# Fitting an antibody to a charged, tyrosine-rich site on an archaeal protein

This binding site poses a mixed chemical problem. Lysines, arginines and a few acidic residues share its helices and loops with several tyrosines, so a binder must cover aromatic surface while compensating any charges it takes out of water. The target is a cytosolic protein from Archaea, or possibly one domain of it, and the binder is an antibody Fv.

Target sequence: MVDCNQEELKNKCACTYSSCSRRGKCCKCIEYHLSMNELPGCIFAKISKGAERSYNRSFKYFAKLVLDQ

Starting Fv: VH: EVQLLESGGGLVQPGGSLRLSCAASGFDFEWFLISWVRQAPGKGLEWVSSINSNGGRTVYADSVKGRFTISRDNSKNTLYLQMNSLRAEDTAVYYCARDGLGSIDEDDDEDVWGQGTTVTVSS VL: QAVLTQPASLSASPGASASLTCTLRSGDSIADFDIYWYQQKPGSPPQYLLRYDDDDDKQQGSGVPSRFSGSKDASANAGILLISGLQSEDEADYYCMIKHFPALVFGGGTKLTVL

The predicted pose of the binder on its target:
């Protein structure tokens, strides 16, 4: 089993949901969001601060943001 | 124009139930996290519940957990709040509110609140 | 739990400036949050005034005069609403809010009196 370096990943995480139980556990975060056709918040932070802070994580929203740039 | 219109308020006895609706118009409702906020008479603003854009994540204030259920129907541009086991302290004006962060339209990027609907829980 | 603290009341003269503070009391830094401000007059719903994160990421509400502005005081861990050129119609209750996901956190409100 591969263990994630939870403390290093917590420090690098751009998601503003700081109390999230999956923070620092990126494999769990990805699995959680994919089950809902979503992407992790850190991906939206790459686009803009506003995109991440909206807490819309859907594939549809991501595609719209990228296509409208 | 961007509008949020609450309805479903009324007088109800303690222990009763009530369902609030918030009809959205003038914007693409599906992109937004939407919240319920309430204000008891003479009191400040209190967050009640929020729901993300696709309805997959719901969150509640401790004061309403287990009694209130937030939901949305994006095909009808409508937000709901099912309120069960109502108490006198739930008496308030209930507002729905949209955050402008996350807008994909430059002309539609500001915070928007409805006019409110009044819930009175009284014998 | 995050808590926003506002003074219960503030008075200022017409034409002067009022500085309304909104202090974040948790272990969190105000620098990490957009600060939202609302005005509420008696008998009316709250009206959105503005959002402030920094000078490059802020928004004035539609129809809100430019004499309303937002800022942050990092040393006090506070958001600030500045109202310059006070007018009698500015007399109202003022609320601040942050999105401390998953919750919205409101301050208790400040009643501004224009004497």
């Amino acid at each position: 089993m591969v263990d994630c370096n939870q403390e290093e990943l917590k420090n690098k995480c751009a998601c503003t949901y700081s109390s999230c139980s999956r923070r620092g556990k990126c494999c769990k975060c990805i699995e959680y969001h994919l089950s809902m056709n979503e992407l992790p918040g850190c991906i939206f932070a790459k686009i803009s601060k506003g995109a991440e802070r909206s807490y819309n994580r859907s594939f549809k929203y991501f595609a719209k943001l990228v296509l409208d740039q | 124009e961007v509008q949020l219109l609450e309805s479903g308020g009324g007088l109800v006895q303690p222990g009763g139930s009530l369902r609030l609706s918030c009809a959205a118009s003038g914007f693409d409702f599906e992109w937004f996290l939407i919240s319920w906020v309430r204000q008891a008479p003479g009191k400040g603003l209190e967050w009640v519940s929020s729901i993300n854009s696709n309805g997959g994540r719901t969150v509640y204030a401790d004061s309403v957990k287990g009694r209130f259920t937030i939901s949305r129907d994006n095909s009808k541009n409508t937000l709901y709040l099912q309120m069960n086991s109502l108490r006198a302290e739930d008496t308030a004006v209930y507002y729905c509110a949209r955050d402008g962060l996350g807008s994909i339209d430059e002309d539609d990027d500001e915070d928007v609140w409805g006019q409110g609907t009044t819930v009175t829980v009284s014998s | 739990q995050a808590v926003l603290t506002q003074p219960a009341s503030l008075s200022a003269s017409p034409g002067a400036s009022a500085s309304l503070t909104c202090t974040l009391r948790s272990g969190d830094s105000i620098a990490d949050f957009d600060i939202y401000w609302y005005q509420q007059k008696p008998g009316s719903p709250p009206q959105y005034l503005l959002r402030y994160d920094d000078d490059d990421d802020k928004q004035q509400g539609s129809g809100v005069p430019s004499r309303f502005s937002g800022s942050k005081d990092a040393s006090a861990n506070a958001g600030i609403l500045l109202i310059s050129g006070l007018q009698s119609e500015d007399e109202a209750d003022y609320y601040c809010m942050i999105k401390h996901f998953p919750a919205l956190v409101f301050g208790g409100g400040t009643k501004l009196t224009v004497l």

All structures and binding outcomes here are predictions, with no measurements behind them. The prefixes H: and L: mark the antibody's heavy and light chains, each numbered sequentially, and target residues have no prefix. Each candidate is made from the best design so far, called the template, and compared with it.

## H:asparagine 52 to glutamate and H:arginine 57 to valine

Together, these CDR-H2 substitutions leave predicted affinity about the same. H:Asn52 only grazes Glu38, and glutamate brings a like charge close to it. Valine gives up the hydrogen bond from H:Arg57 to Tyr32. Both changes look unfavorable, so the contacts do not explain the tolerance. The starting Fv remains the template.

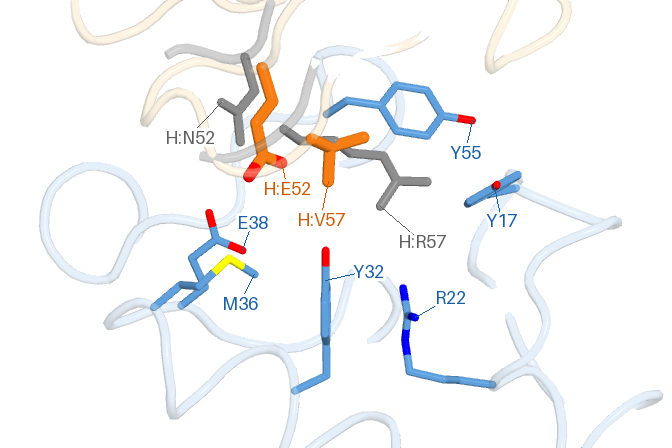
H:asparagine 52 to glutamate and H:arginine 57 to valine, with old side chains gray, new ones orange, and target residues including Tyr32 and Glu38 blue. Each close-up shows one of several predicted models, with close polar atoms joined by dashes; the text counts only contacts that most of the models share.

## H:asparagine 52 to tyrosine

Tyrosine at H:52 has little predicted effect. The ring rests against Tyr55, whereas asparagine makes only marginal contact with Glu38. Added packing evidently need not bring a net gain, and the substitution is set aside.

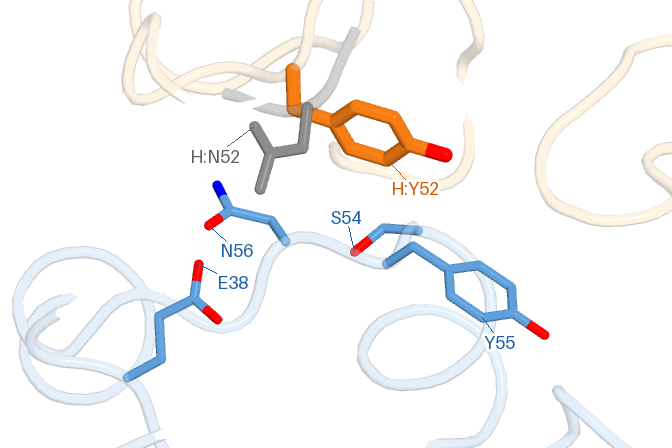
H:asparagine 52 to tyrosine, shown with Glu38, Ser54, Tyr55 and Asn56.

## H:glutamate 30 to aspartate and H:serine 103 to lysine

Predicted affinity is higher with this pair, which enters the template. The shorter H:Asp30 in CDR-H1 preserves the salt bridge to Lys60. In CDR-H3, H:Ser103 brushes Tyr61, while the lysine finds no stable partner.

Other contacts shift. H:Leu33 now packs against Asn56, and H:Leu101 gains packing and a backbone hydrogen bond with Tyr61, as H:Trp31 and H:Gly102 lose their contacts with that tyrosine. This rearrangement may supply the benefit, but neither substitution can be credited alone.

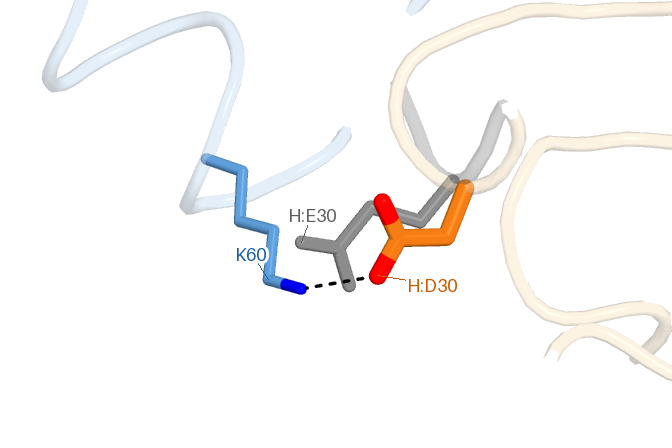
H:glutamate 30 to aspartate beside Lys60, with the old binder laid onto the new pose.

## L:aspartate 34 to glutamate

Lengthening this CDR-L1 acid is expected to reduce affinity. L:Asp34 forms a salt bridge with Arg53, whereas glutamate only skims Gly50 and Arg53. Since the charge is unchanged, the extra methylene probably carries the carboxylate out of position. Aspartate stays.

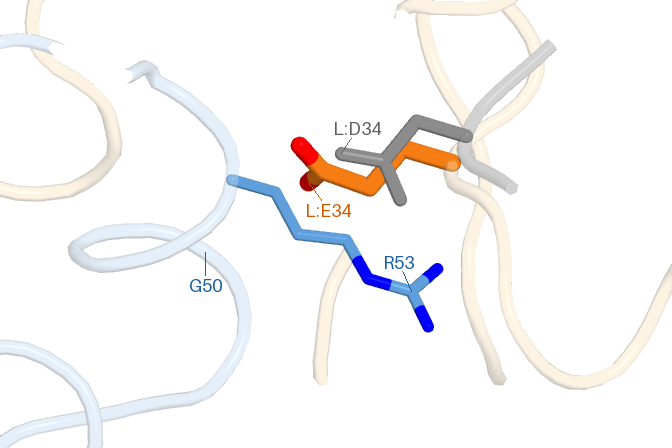
L:aspartate 34 to glutamate, shown with Gly50 and Arg53.

## H:aspartate 99 to arginine

The predicted effect of this charge reversal in CDR-H3 is negative. H:Asp99 makes only slight contact with Ser54, and the arginine cannot be placed reliably, so contacts offer no explanation. A bulky cation may be ill suited to so basic a site. The template keeps aspartate.

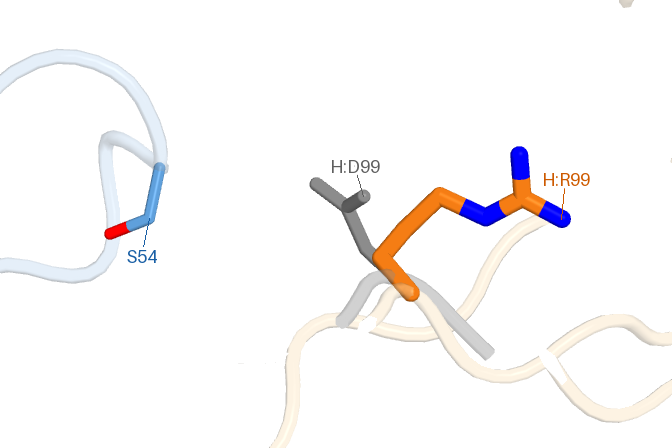
H:aspartate 99 to arginine, shown with Ser54.

## H:serine 53 to threonine

Threonine at this CDR-H2 position is expected to enhance affinity and is carried forward. Both the template's serine and the new threonine lie at the edge of contact with Asn56 and Ser58, and a salt bridge from H:Asp108 to Lys64 is lost. The contacts do not account for the gain, although the branched side chain might steady the loop.

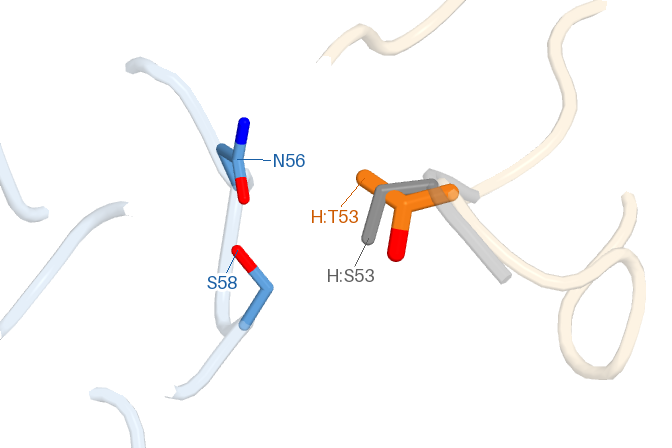
H:serine 53 to threonine, shown with Asn56 and Ser58.

## H:leucine 33 to histidine

With histidine at this CDR-H1 position, predicted affinity is lower, so leucine remains. Both side chains pack against Asn56. The difference may lie in the nature of that contact, because a polar imidazole costs more to remove from water than an aliphatic group does.

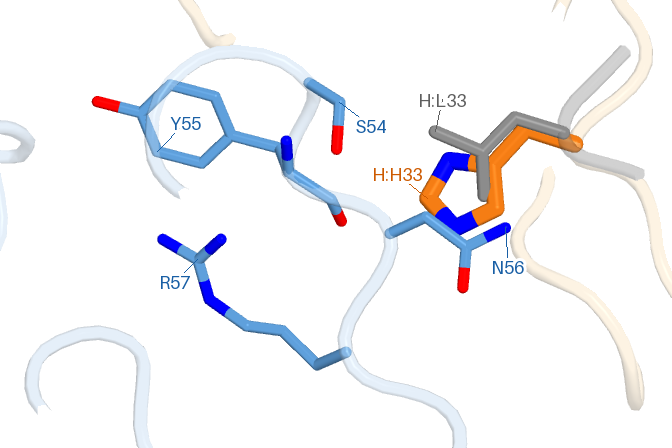
H:leucine 33 to histidine, shown with Ser54, Tyr55, Asn56 and Arg57 of the target.

## H:glycine 102 to proline

Proline in CDR-H3 has a positive predicted effect, and this candidate becomes the template. The backbone hydrogen bond to Tyr61, which glycine has by now regained, persists, and the ring adds packing against Gly50 and Ser54. Nearby, H:Leu101 loses its own hydrogen bond to Tyr61 but reaches Asn56, and H:Lys103 settles against Ser48. Proline plausibly helps both by filling space and by restricting a flexible backbone.

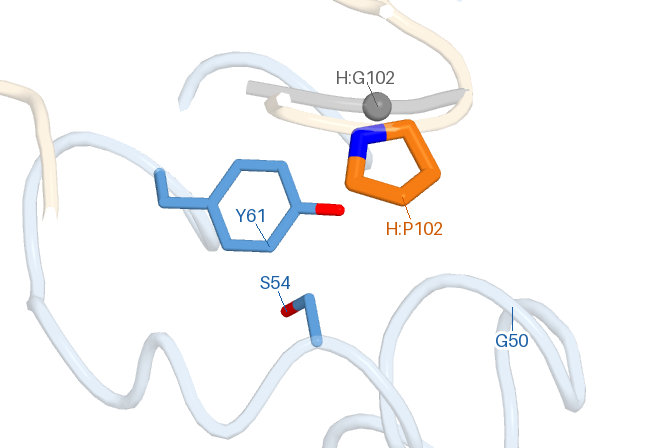
H:glycine 102 to proline, shown with Gly50, Ser54 and Tyr61.

## H:tryptophan 31 to isoleucine

Predicted affinity hardly moves when isoleucine replaces this tryptophan. Either residue makes a backbone hydrogen bond to Asn56 and lies against Lys60, Tyr61 and Lys64, suggesting that a smaller nonpolar group can do the indole's work. The template retains tryptophan.

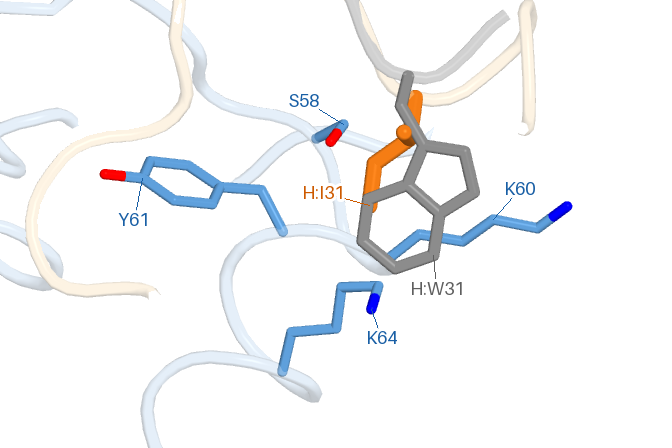
H:tryptophan 31 to isoleucine, shown with Ser58, Lys60, Tyr61 and Lys64.

## H:aspartate 30 to serine

Serine at H:30 is predicted to be about neutral and is not adopted. The salt bridge to Lys60 becomes a hydrogen bond. A polar partner appears sufficient for this lysine, perhaps because water screens much of the ionic attraction.

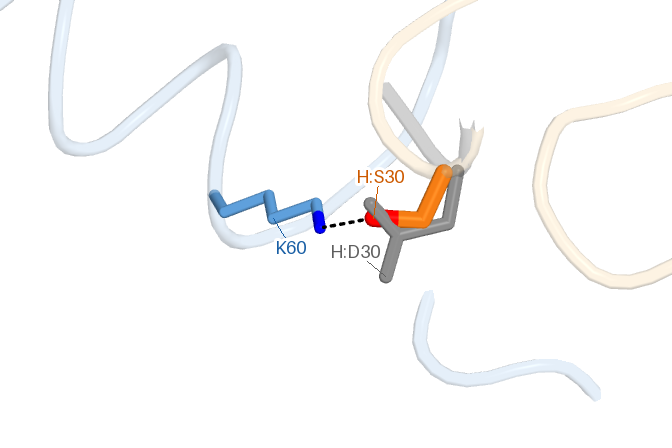
H:aspartate 30 to serine, shown with Lys60.

## H:leucine 33 to isoleucine

Exchanging leucine for its isomer leaves expected affinity much as it is. Isoleucine keeps the contact with Asn56 but lacks the one that leucine now makes with Tyr55. Elsewhere, L:Ala31 gains a backbone hydrogen bond to Arg53, and H:Trp31 loses its packing with Tyr61. Taken with the histidine result, this suggests a preference for an aliphatic side chain. Leucine is kept.

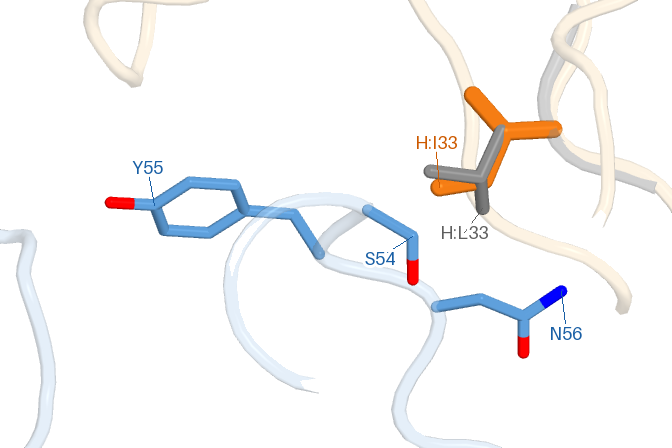
H:leucine 33 to isoleucine, shown with Ser54, Tyr55 and Asn56.

## L:aspartate 53 to asparagine

Removing this CDR-L2 charge makes no clear difference to predicted affinity. Aspartate forms salt bridges with Lys49 and Arg53, while asparagine simply rests against Arg53. Among several surrounding shifts, L:Asp57 picks up a salt bridge to Arg53, which may offset the loss. The template is unchanged.

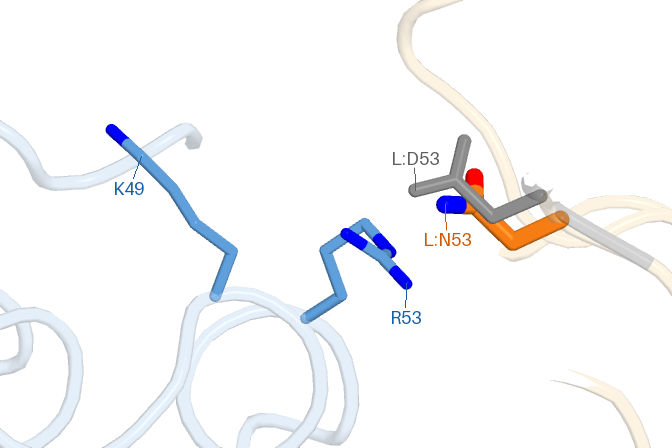
L:aspartate 53 to asparagine, shown with Lys49 and Arg53.

## H:isoleucine 104 to leucine

The leucine candidate is predicted to bind about as well as the template and does not replace it. Both residues pack against Tyr61, Lys64 and Leu65, so this helical patch seems indifferent to where the side chain branches.

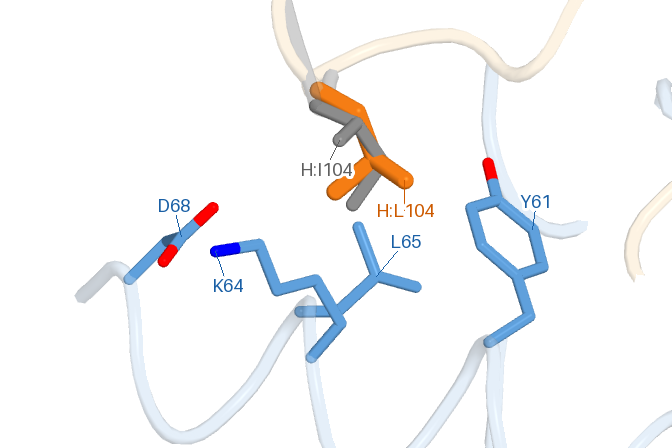
H:isoleucine 104 to leucine, shown with Tyr61, Lys64, Leu65 and Asp68.

## H:isoleucine 104 to valine

Shortening the residue to valine has no appreciable predicted effect. It still reaches Tyr61, Lys64 and Leu65, which suggests some latitude in size as well as shape. Isoleucine stays.

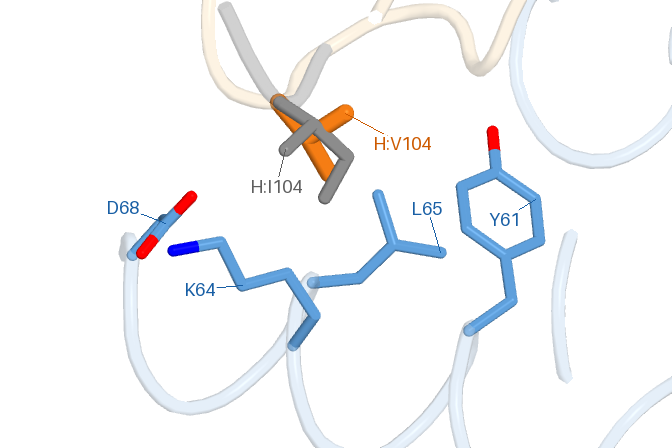
H:isoleucine 104 to valine, shown with Tyr61, Lys64, Leu65 and Asp68.

## H:threonine 53 to tyrosine and L:lysine 99 to tyrosine

Predicted affinity is much lower with these two tyrosines, and neither is kept. Where threonine hardly meets the target, H:Tyr53 hydrogen-bonds to Glu38 and packs against Glu38, Asn56 and Ser58. In CDR-L3, L:Lys99 grazes Arg53, but its replacement makes no lasting contact.

Although H:Arg57 gains a hydrogen bond to Tyr32, H:Asn52 loses its bond to Glu38, and H:Leu33 no longer packs against Tyr55 or Asn56. The large ring at H:53 may displace its neighbors, but the light-chain substitution could also be responsible.

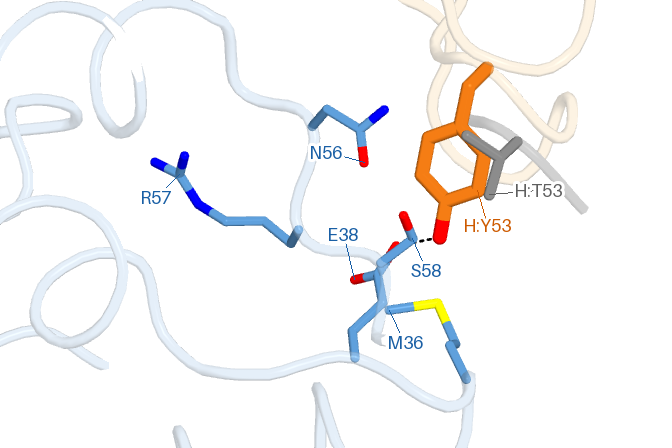
H:threonine 53 to tyrosine, shown with target residues including Glu38, Asn56 and Ser58.

## H:threonine 53 to serine and L:aspartate 53 to serine

This pair is expected to reduce affinity, so the template stands. H:Ser53 keeps threonine's faint contact with Ser58 but not that with Asn56. L:Ser53 offers a hydrogen bond to Arg53 in place of salt bridges to Lys49 and Arg53, and L:Lys72 brings a like charge near Arg53. The lost bridges need not be the cause: asparagine is tolerated at L:53, and serine has already ranked below threonine at H:53.

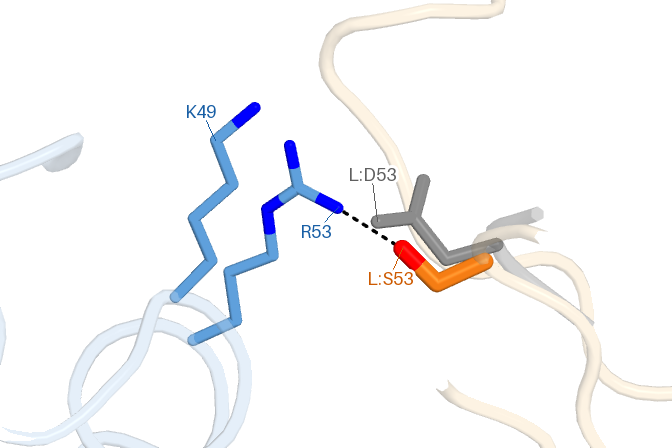
L:aspartate 53 to serine, shown with Lys49 and Arg53.

## H:leucine 101 to histidine

Histidine at this CDR-H3 position has a negative predicted effect. Leucine spans Asn56 and Tyr61, whereas histidine meets only Tyr61, and H:Trp31 loses its packing against that ring. The flat, polar side chain probably fits this space less well, and leucine is retained.

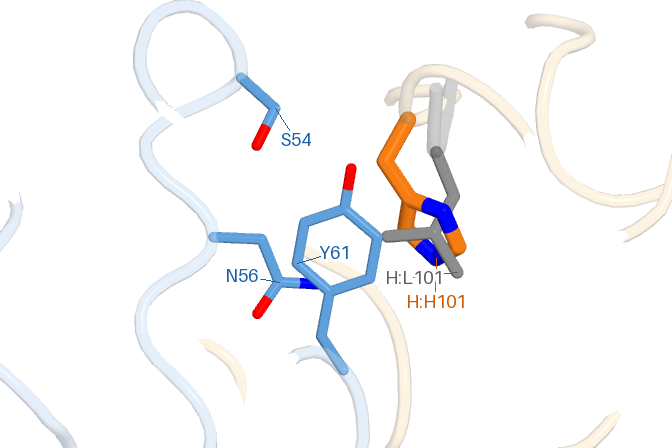
H:leucine 101 to histidine, shown with Ser54, Asn56 and Tyr61.

## The resulting Fv and the preferences of the site

The best design carries H:glutamate 30 to aspartate, H:serine 53 to threonine, H:glycine 102 to proline and H:serine 103 to lysine. Its predicted affinity is much higher than that of the starting Fv, and its interface is modelled with confidence.

Final Fv: VH: EVQLLESGGGLVQPGGSLRLSCAASGFDFDWFLISWVRQAPGKGLEWVSSINTNGGRTVYADSVKGRFTISRDNSKNTLYLQMNSLRAEDTAVYYCARDGLPKIDEDDDEDVWGQGTTVTVSS VL: QAVLTQPASLSASPGASASLTCTLRSGDSIADFDIYWYQQKPGSPPQYLLRYDDDDDKQQGSGVPSRFSGSKDASANAGILLISGLQSEDEADYYCMIKHFPALVFGGGTKLTVL

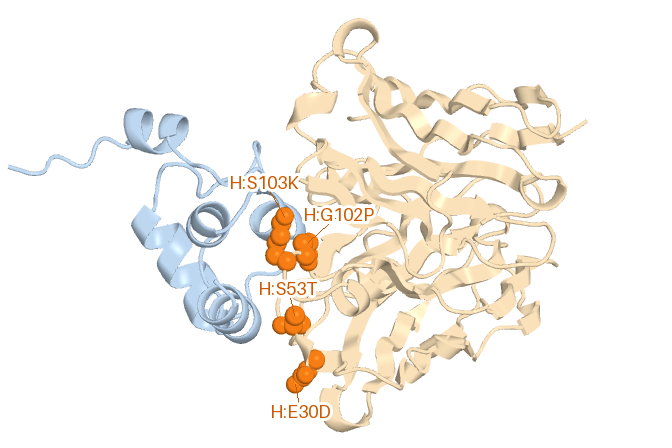
The final complex, with the target pale blue, the binder pale orange, and side chains that differ from the start as orange spheres.

The predictions favor a nonpolar center built around Tyr61 and Asn56. H:Trp31, H:Leu101 and H:Ile104 gather on Tyr61, while H:Pro102 bonds to it through the backbone and covers Gly50 and Ser54. H:Leu33 lies against Tyr55 and Asn56, and L:Phe101 against Tyr17 and Tyr55. Aliphatic alternatives are tolerated at H:31, H:33 and H:104. Proline is preferred to glycine at H:102, and threonine to serine at H:53.

Polar partners surround this center. H:Asn52 and H:Arg57 meet Glu38, H:Asp30 meets Lys60, and L:Asp53 meets Lys49 and Arg53, though each of these antibody positions accepts some change. The pairing of L:Asp34 with Arg53 appears stricter, favoring the shorter acid.

The predictions argue against histidine at H:33 or H:101, arginine at H:99 and glutamate at L:34. They also disfavor paired serines at H:53 and L:53 and, most strongly, paired tyrosines at H:53 and L:99.